# Fitting an antibody to the helices and strands of a bacterial protein

This site poses a problem of mixed chemistry. Methionine, leucine and aromatic side chains lie among acidic and basic ones, so a binder must cover nonpolar surface while leaving nearby charges with water or a partner. The target is a bacterial virulence factor domain-containing protein, possibly a single domain of it, and the binder is an antibody Fv. Every structure and outcome here reflects a computational model's view of the interface rather than a laboratory measurement.

Target sequence: MTDYQVTRWRELPSMVAARSGDETVKTTLAPRFQEAIDEAAMRLGDTGADDYLAGWDRSAWTEAEGSPADVLDRVVAGLEAEWPAERVAGYLDGLGR

Starting design: VH: QVQLVQSGAEVKKPGASVKVSCKASGYTFTRYYINWMRQAPGQGLEWMGWINPKNGKTTYADKFQGRVTFTLDTSISTAYMELSRLRSDDTAVYYCARGAIAGVNLGFGYWGQGTLVTVSS VL: DVVMTQSPLSLPVTLGQPASISCRSSQSLQYSEPVSLLHWYLQKPGQSPQLLIYLGYLQVSGVPDRFSGSGSGTDFTLKISRVEAEDVGVYYCMQSLQSPRTFGQGTKLEIK

Here is the predicted structure of the unmutated complex.
Amino acid sequence: MTDYQVTRWRELPSMVAARSGDETVKTTLAPRFQEAIDEAAMRLGDTGADDYLAGWDRSAWTEAEGSPADVLDRVVAGLEAEWPAERVAGYLDGLGR
Amino acid sequence: QVQLVQSGAEVKKPGASVKVSCKASGYTFTRYYINWMRQAPGQGLEWMGWINPKNGKTTYADKFQGRVTFTLDTSISTAYMELSRLRSDDTAVYYCARGAIAGVNLGFGYWGQGTLVTVSS
Amino acid sequence: DVVMTQSPLSLPVTLGQPASISCRSSQSLQYSEPVSLLHWYLQKPGQSPQLLIYLGYLQVSGVPDRFSGSGSGTDFTLKISRVEAEDVGVYYCMQSLQSPRTFGQGTKLEIK
Repeated sequence: MTDYQVTRWRELPSMVAARSGDETVKTTLAPRFQEAIDEAAMRLGDTGADDYLAGWDRSAWTEAEGSPADVLDRVVAGLEAEWPAERVAGYLDGLGR
Repeated sequence: QVQLVQSGAEVKKPGASVKVSCKASGYTFTRYYINWMRQAPGQGLEWMGWINPKNGKTTYADKFQGRVTFTLDTSISTAYMELSRLRSDDTAVYYCARGAIAGVNLGFGYWGQGTLVTVSS
Repeated sequence: DVVMTQSPLSLPVTLGQPASISCRSSQSLQYSEPVSLLHWYLQKPGQSPQLLIYLGYLQVSGVPDRFSGSGSGTDFTLKISRVEAEDVGVYYCMQSLQSPRTFGQGTKLEIK
């Protein structure tokens, strides 16, 4: 049985980890996600470190079928499809209000 | 592309001063802290302090308090570190580095190429 | 000052094998459950340091996935799942809990 966990800054996904037994694999998402988190942090710079640090969170581990590598690939693909570049840009626009 | 380009190597005598420049490009200069580190030959990294280009506020490590000064020229996106009353044990490579995160000074995401300062009689 | 202690100081590794580097701090670096004020750098021969992992576990964009950070409180680990020739260099941990920022002594990773 494989579990996976997603790391986010607020709503923006950043990394996925998948594990089964002693095997753990992980990866970061496409560059647009970290670029967006960096842009968001830049816009929050005047509000201080606590707002930035408080944004980071990790999901509960979620069961999924397949090997850790297959689960990792599938979860990453799903998150990247959920957040095309247009949606990421829209999220940032709403943040800067 | 974020880039920090430092001034060239310097050779100084004990008692002199040195001023190292760090020219930044590829980002909004005033939004990120500039940190200064040094590394003596064959040794580890030592943090010297930081300057916030937004307001010019500085913090110096106690070891360097009274001998080091950080300054800026925001019109050319350049930070400077001046170390006075040089001793032979100030021989090191000096680095500038930008904070990874705007407005906060946590990890150092981008580093200059380093400036060797040699202090010998 | 927060004292940062790394082990081992010298780490010879066979290509393709895992490597693990430990870092201990004299004070807790924990900010929140997932976040520690602890960062990892690699200095390759003849180069400036580069940030690999920040806030204890967050991978910097462009850094290979074989690098991972873990740990909490005062005990932290950098792991390389499969060492490659380009991983040679000195690894440093650094704390950002307080001034002055302090680094570990460094761990020199070499291919044996």

Binder residues are marked VH or VL and numbered sequentially along each chain, not by an antibody convention. At the start, CDR-H3 lies against the target's helical residues M42, A49, Y52 and L53. CDR-L1 and CDR-L2 share target L53 and extend to the strands around target W56 and R58. Each variant is made from the baseline, the best design so far, and compared with it.

## The helices and the neighboring strands

VH I101F with VH G103L, both in CDR-H3, is predicted to be neutral. The phenylalanine keeps the isoleucine's contact with target Y52 and adds A41, while the leucine reaches target G45 from a position that had no steady partner. Touching more of the target does not by itself improve a design, and the starting sequence remains the baseline.

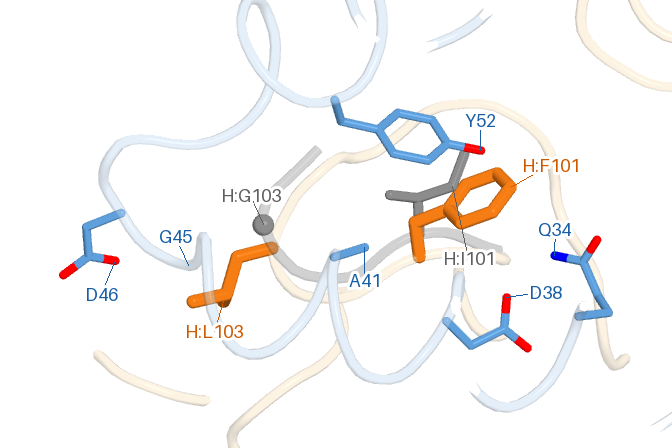
VH I101F and G103L near target A41, G45 and Y52, with old side chains in gray, new ones in orange and target residues in blue. Here and below, any dashes link polar atoms that lie close in one sampled model; the text follows the consensus of the predictions, so the two can differ.

The CDR-L2 variant VL L55K with VL Y57R is predicted to bind much more weakly. In the baseline, the leucine rests on target Y52 and L53, and the tyrosine on target T7, M15 and R58. The variant cannot be placed on the target with confidence, so its contacts are unknown. Plausibly, positive charge is costly against a nonpolar patch or beside another arginine. Neither mutation is kept.

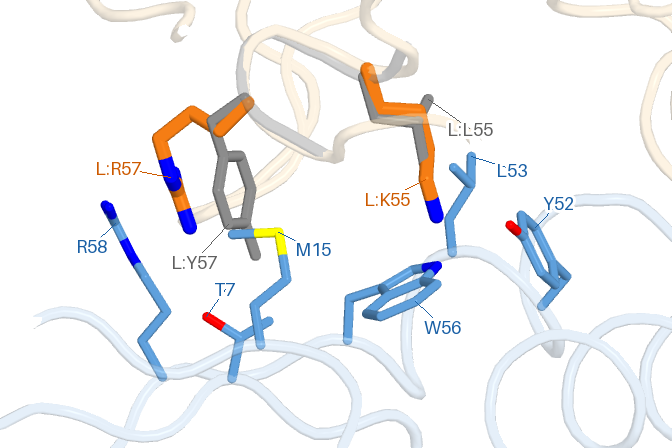
VL L55K and Y57R laid onto the baseline's pose, near target T7, M15, Y52, L53 and R58.

Combining VH V104I in CDR-H3 with VL Y31F in CDR-L1 is predicted to be beneficial. Isoleucine, one carbon larger than valine, keeps target A49 and reaches Y52. Phenylalanine gives up the tyrosine's hydrogen bond to target D50 and instead lies against D50, L53 and A54, while VL V35 also meets target L53. A surface hydrogen bond competes with water, so closer packing may be worth more, though either mutation could be responsible. Both enter the baseline.

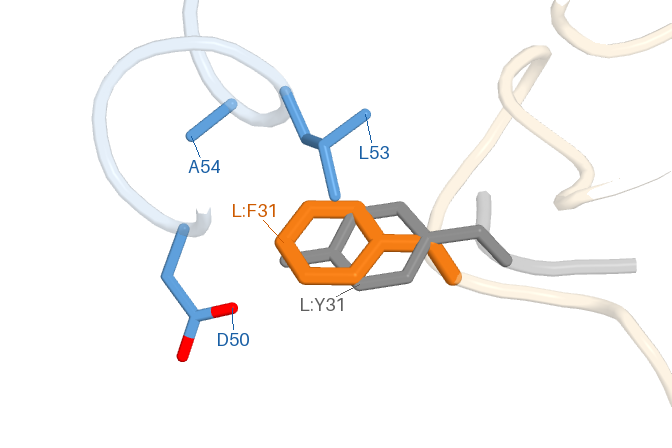
VL Y31F beside target D50, L53 and A54.

With VH A102L and VL F31V, the design is predicted to bind more weakly. The leucine meets target G45, whereas the alanine touched M42, and the valine holds none of the ring's contacts. Some contacts appear elsewhere, but VH R31 loses its salt bridge to target E39, VH I104 leaves target Y52, and VL P34 leaves target R58. This spread suggests that the whole fit shifts. The baseline stands.

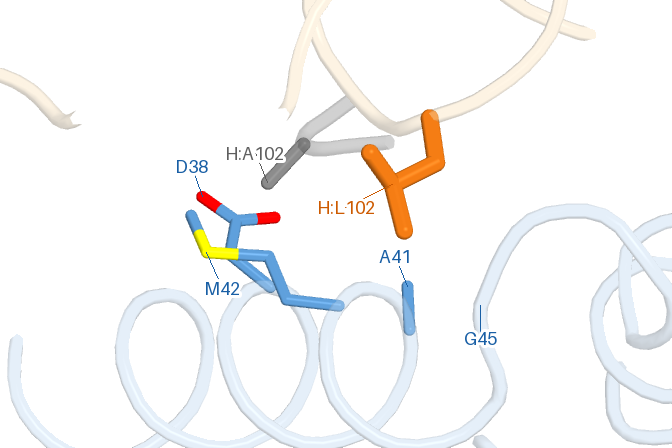
VH A102L among target D38, A41, M42 and G45.

VH I104W with VL L58R is predicted to be strongly deleterious. The baseline isoleucine sits against target A49 and Y52, and the CDR-L2 leucine against target W56. No reliable arrangement emerges for the variant, which is dropped. Tryptophan may be too bulky for the helical surface, and arginine may be a poor substitute for a nonpolar partner of target W56.

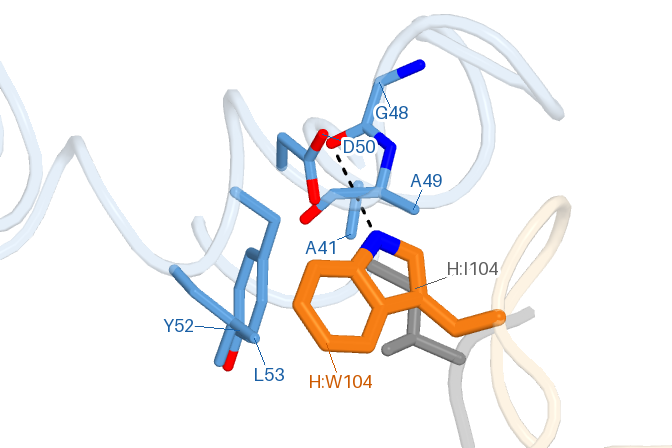
VH I104W near target A41, A49, Y52 and L53.

The pair VH Y33H and VH I101Y is predicted to bind far more weakly. Beforehand, the CDR-H1 tyrosine only grazes target D46, and the isoleucine contacts target Y52. The variant's placement is too uncertain to read. Since phenylalanine is tolerated at VH 101 in an earlier variant, ring size alone is an unlikely cause, leaving the added hydroxyl or the histidine as suspects. The baseline is unchanged.

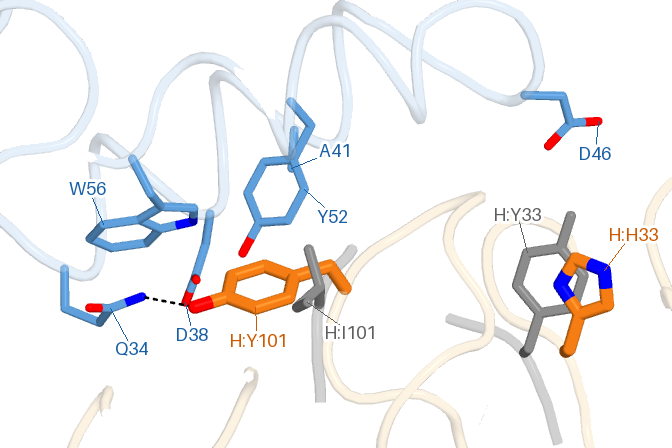
VH I101Y and Y33H with target D38, A41, D46 and Y52.

## Around target W56, M42 and L53

VL E33Y with VL L58F is predicted to be harmful. The CDR-L1 glutamate, which brushes target D57, gives way to a tyrosine against target R58. The phenylalanine retains target W56 and adds T7, and neighboring residues gain contacts too. These contacts do not explain the result, although removing a negative charge near target R58 may contribute. The pair is set aside.

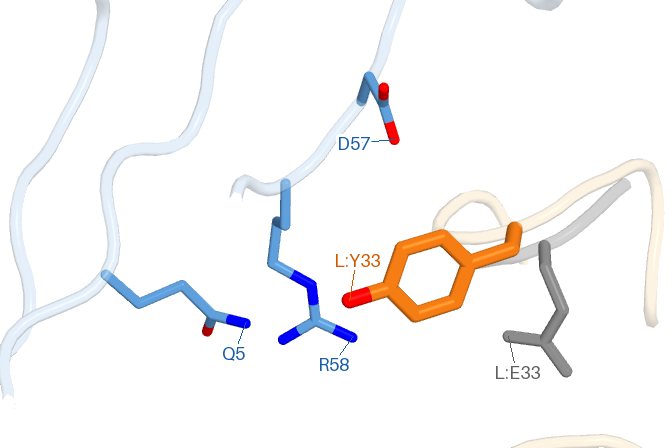
VL E33Y beside target Q5, D57 and R58.

A variant carrying VH A102P and VL S32N is predicted to bind more tightly. Proline preserves the alanine's contact with target M42 and adds D38. In CDR-L1, asparagine lightly touches target L53 and A54, where serine had no lasting contact. Proline offers a compact nonpolar ring and restricts the backbone, which may steady CDR-H3, but its share of the gain is not isolated. This variant becomes the baseline.

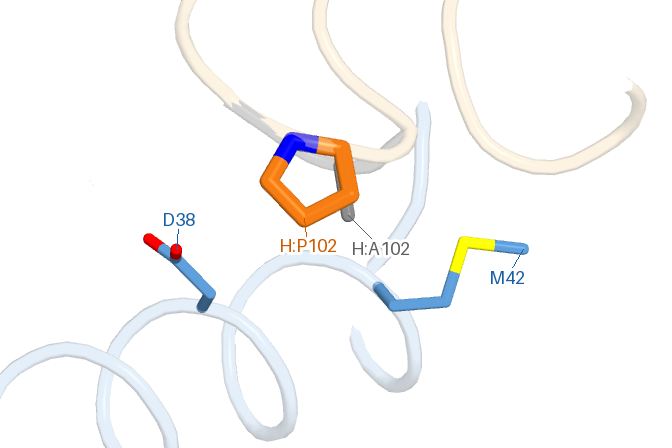
VH A102P beside target D38 and M42.

VL L37Y in CDR-L1, together with the framework mutation VL Y54V, is predicted to be harmless. The new tyrosine contacts target L53 just as the leucine does. The valine loses only glancing contacts with target Q34, Y52 and W56, and VH I104 picks up target G45. Either both positions are tolerant or the effects cancel, and neither mutation is carried forward.

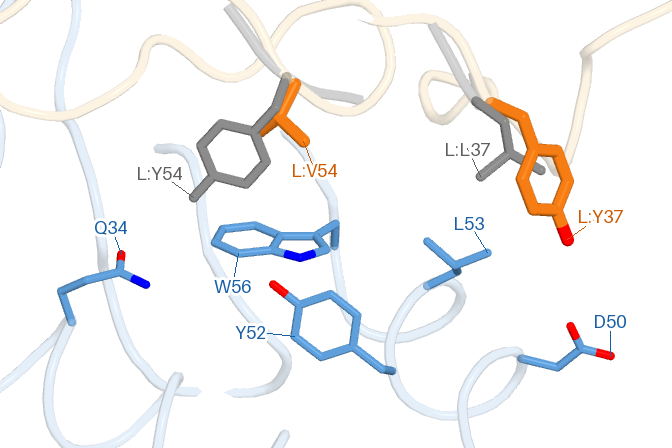
VL L37Y and Y54V near target Q34, Y52, L53 and W56.

## Around target R58 and E39

VH K57A with VL Y57F is predicted to be helpful. Neither lysine nor alanine at this CDR-H2 position makes steady contact with the target. In CDR-L2, phenylalanine lies against target T7 and R58, as tyrosine does. The differences appear nearby, where VL E33 forms a salt bridge with target R58 and VL V35 reaches target W56. Losing the hydroxyl may let this region settle, though an indirect effect of removing the lysine is also possible. Both mutations join the baseline.

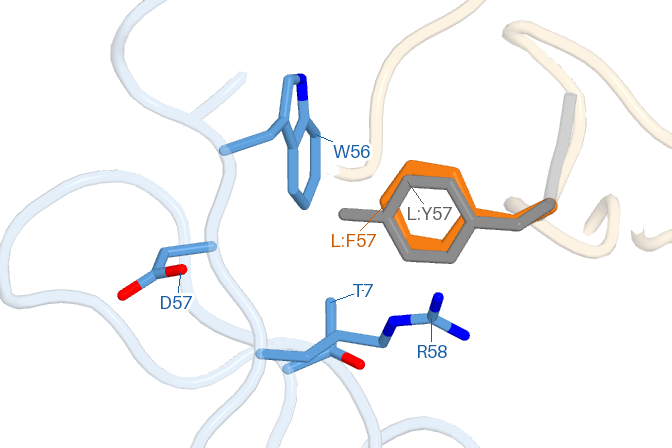
VL Y57F with target T7, W56, D57 and R58.

Pairing VH P102K with the reversion VL F57Y is predicted to be very harmful. The lysine keeps target D38 and M42 and adds a salt bridge to E39, while the tyrosine keeps target T7 and R58. Nothing in these contacts accounts for so large a loss. The salt bridge may fail to repay the cost of stripping water from lysine and giving up proline's rigidity, and the restored hydroxyl may also matter. The baseline stays.

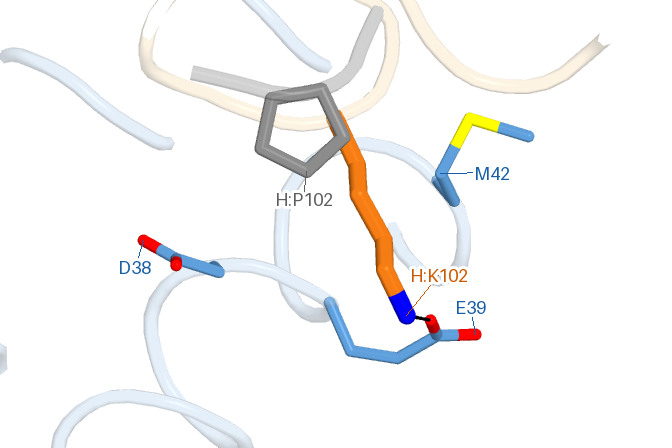
VH P102K beside target D38, E39 and M42.

## CDR-H3 and the VL loops beside it

The variant with VH G103Y and VH I104V is predicted to bind more weakly. Tyrosine covers target M42, G45 and D46, where glycine makes only faint contact. However, the isoleucine spans target A41, G45, A49 and Y52, and valine retains only A49. VH P102 also loses target D38, and the salt bridge from VH R31 to target E39 breaks. The new ring apparently cannot make up for these losses and may cause some of them, so the baseline holds.

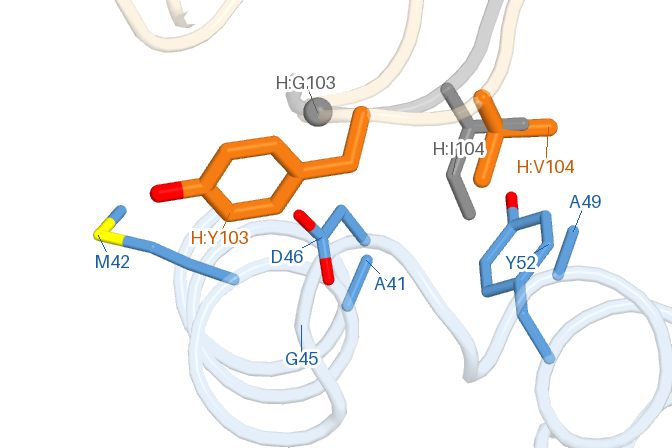
VH I104V and G103Y among target A41, M42, G45, D46, A49 and Y52.

VH I101G with VL N32S is predicted to be highly deleterious. Glycine loses the isoleucine's contact with target Y52, whereas serine gives up only a light touch on target A54. CDR-H3 finds some new contacts, but VH P102 leaves target D38 and VH I104 leaves target A41 and A49. Because earlier baselines carry the serine, glycine is the likelier cause, perhaps by leaving a gap and loosening the loop. Neither mutation is retained.

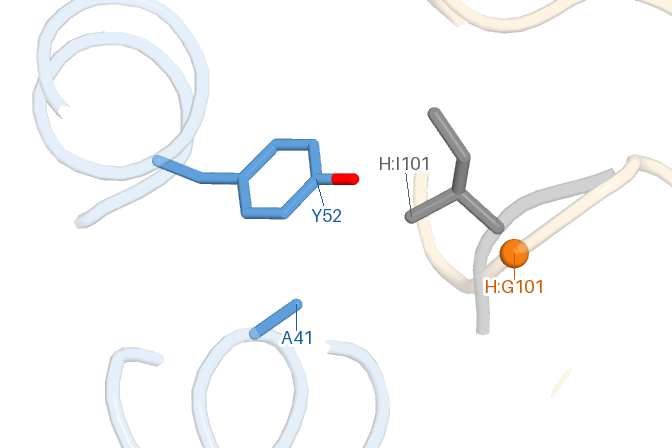
VH I101G beside target A41 and Y52.

With VL V35Y and VL Q59M, binding is predicted to be much weaker. The baseline valine in CDR-L1 nestles against target L53 and W56, and the CDR-L2 glutamine hydrogen-bonds to target K26. The variant yields no trustworthy model of the complex and is discarded. Tyrosine may overfill the valine's space, and methionine is a poor replacement for a hydrogen-bonding amide.

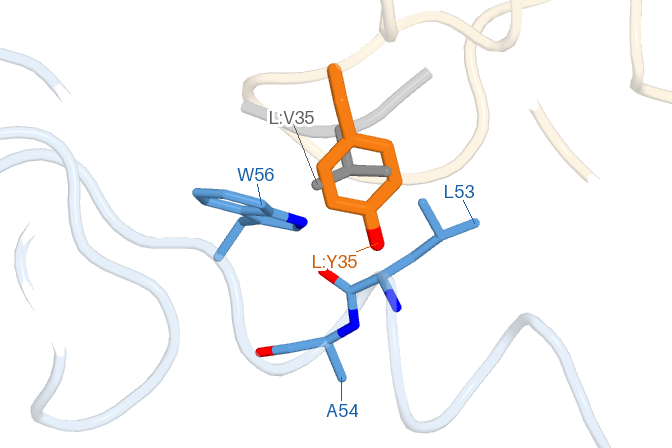
VL V35Y near target L53, A54 and W56.

VH I104W, this time with VL F31S, is predicted to be deleterious. Tryptophan touches target G48 and A49, abandoning A41, G45 and Y52. Serine merely skims target L53, where the ring also covered D50 and A54. VH L106 and VL V35 both lose target L53, and VL E33 loses its salt bridge to target R58. Both variants with this tryptophan fare poorly, which suggests a shape mismatch, although it is never tested alone. The baseline is kept.

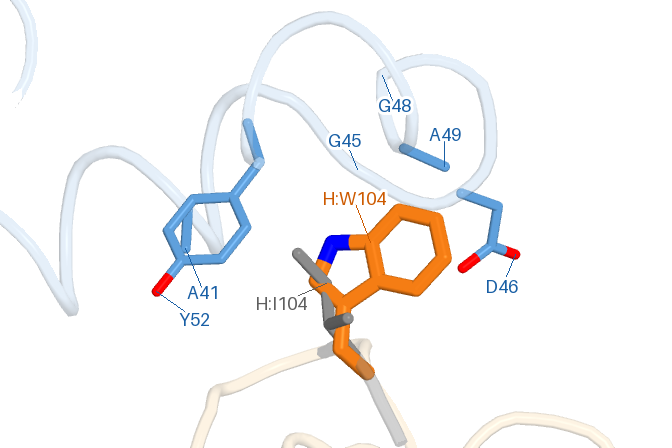
VH I104W among target A41, G45, G48, A49 and Y52.

## The whole interface

The best design carries VH K57A, A102P and V104I with VL Y31F, S32N and Y57F. It is predicted to bind much more tightly than the starting design, and its interface is modelled with confidence.

Final design: VH: QVQLVQSGAEVKKPGASVKVSCKASGYTFTRYYINWMRQAPGQGLEWMGWINPKNGATTYADKFQGRVTFTLDTSISTAYMELSRLRSDDTAVYYCARGAIPGINLGFGYWGQGTLVTVSS VL: DVVMTQSPLSLPVTLGQPASISCRSSQSLQFNEPVSLLHWYLQKPGQSPQLLIYLGFLQVSGVPDRFSGSGSGTDFTLKISRVEAEDVGVYYCMQSLQSPRTFGQGTKLEIK

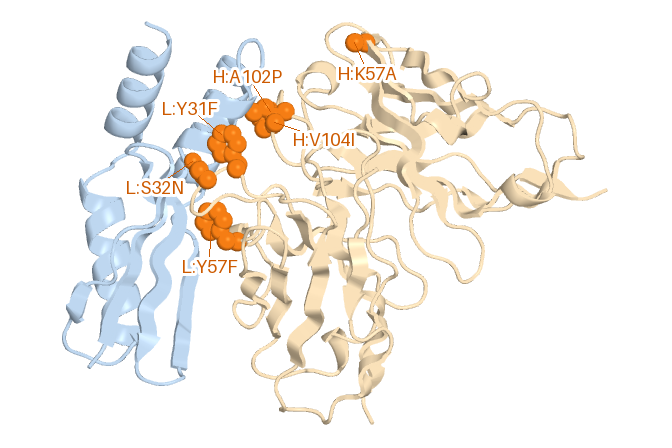
The whole final complex, with the target in pale blue, the binder in pale orange and side chains that differ from the start as orange spheres.

On the helices, the predictions favor nonpolar side chains of fitting size: isoleucine at VH 101 against target Y52, proline at VH 102 against target D38 and M42, and isoleucine at VH 104 across target A41, G45, A49 and Y52. Around target L53, they favor phenylalanine at VL 31, supported by VH L106 and VL V35, L37 and L55. On the strands, the favored design sets VL F57 against target T7 and R58, and VL L58 against target W56. Polar partners complete it, with VH R31 meeting target E39, VL E33 meeting target R58 and VL Q59 meeting target K26.

Because the mutations come in pairs, these preferences are inferences. With that caution, the predictions argue against positive charges at the nonpolar contacts, against large rings at VH 104 or VL 35, and against cutting back VH 101 or VL 31. They favor preserving the close fit around target Y52, L53 and W56 over adding bulk simply to touch more surface.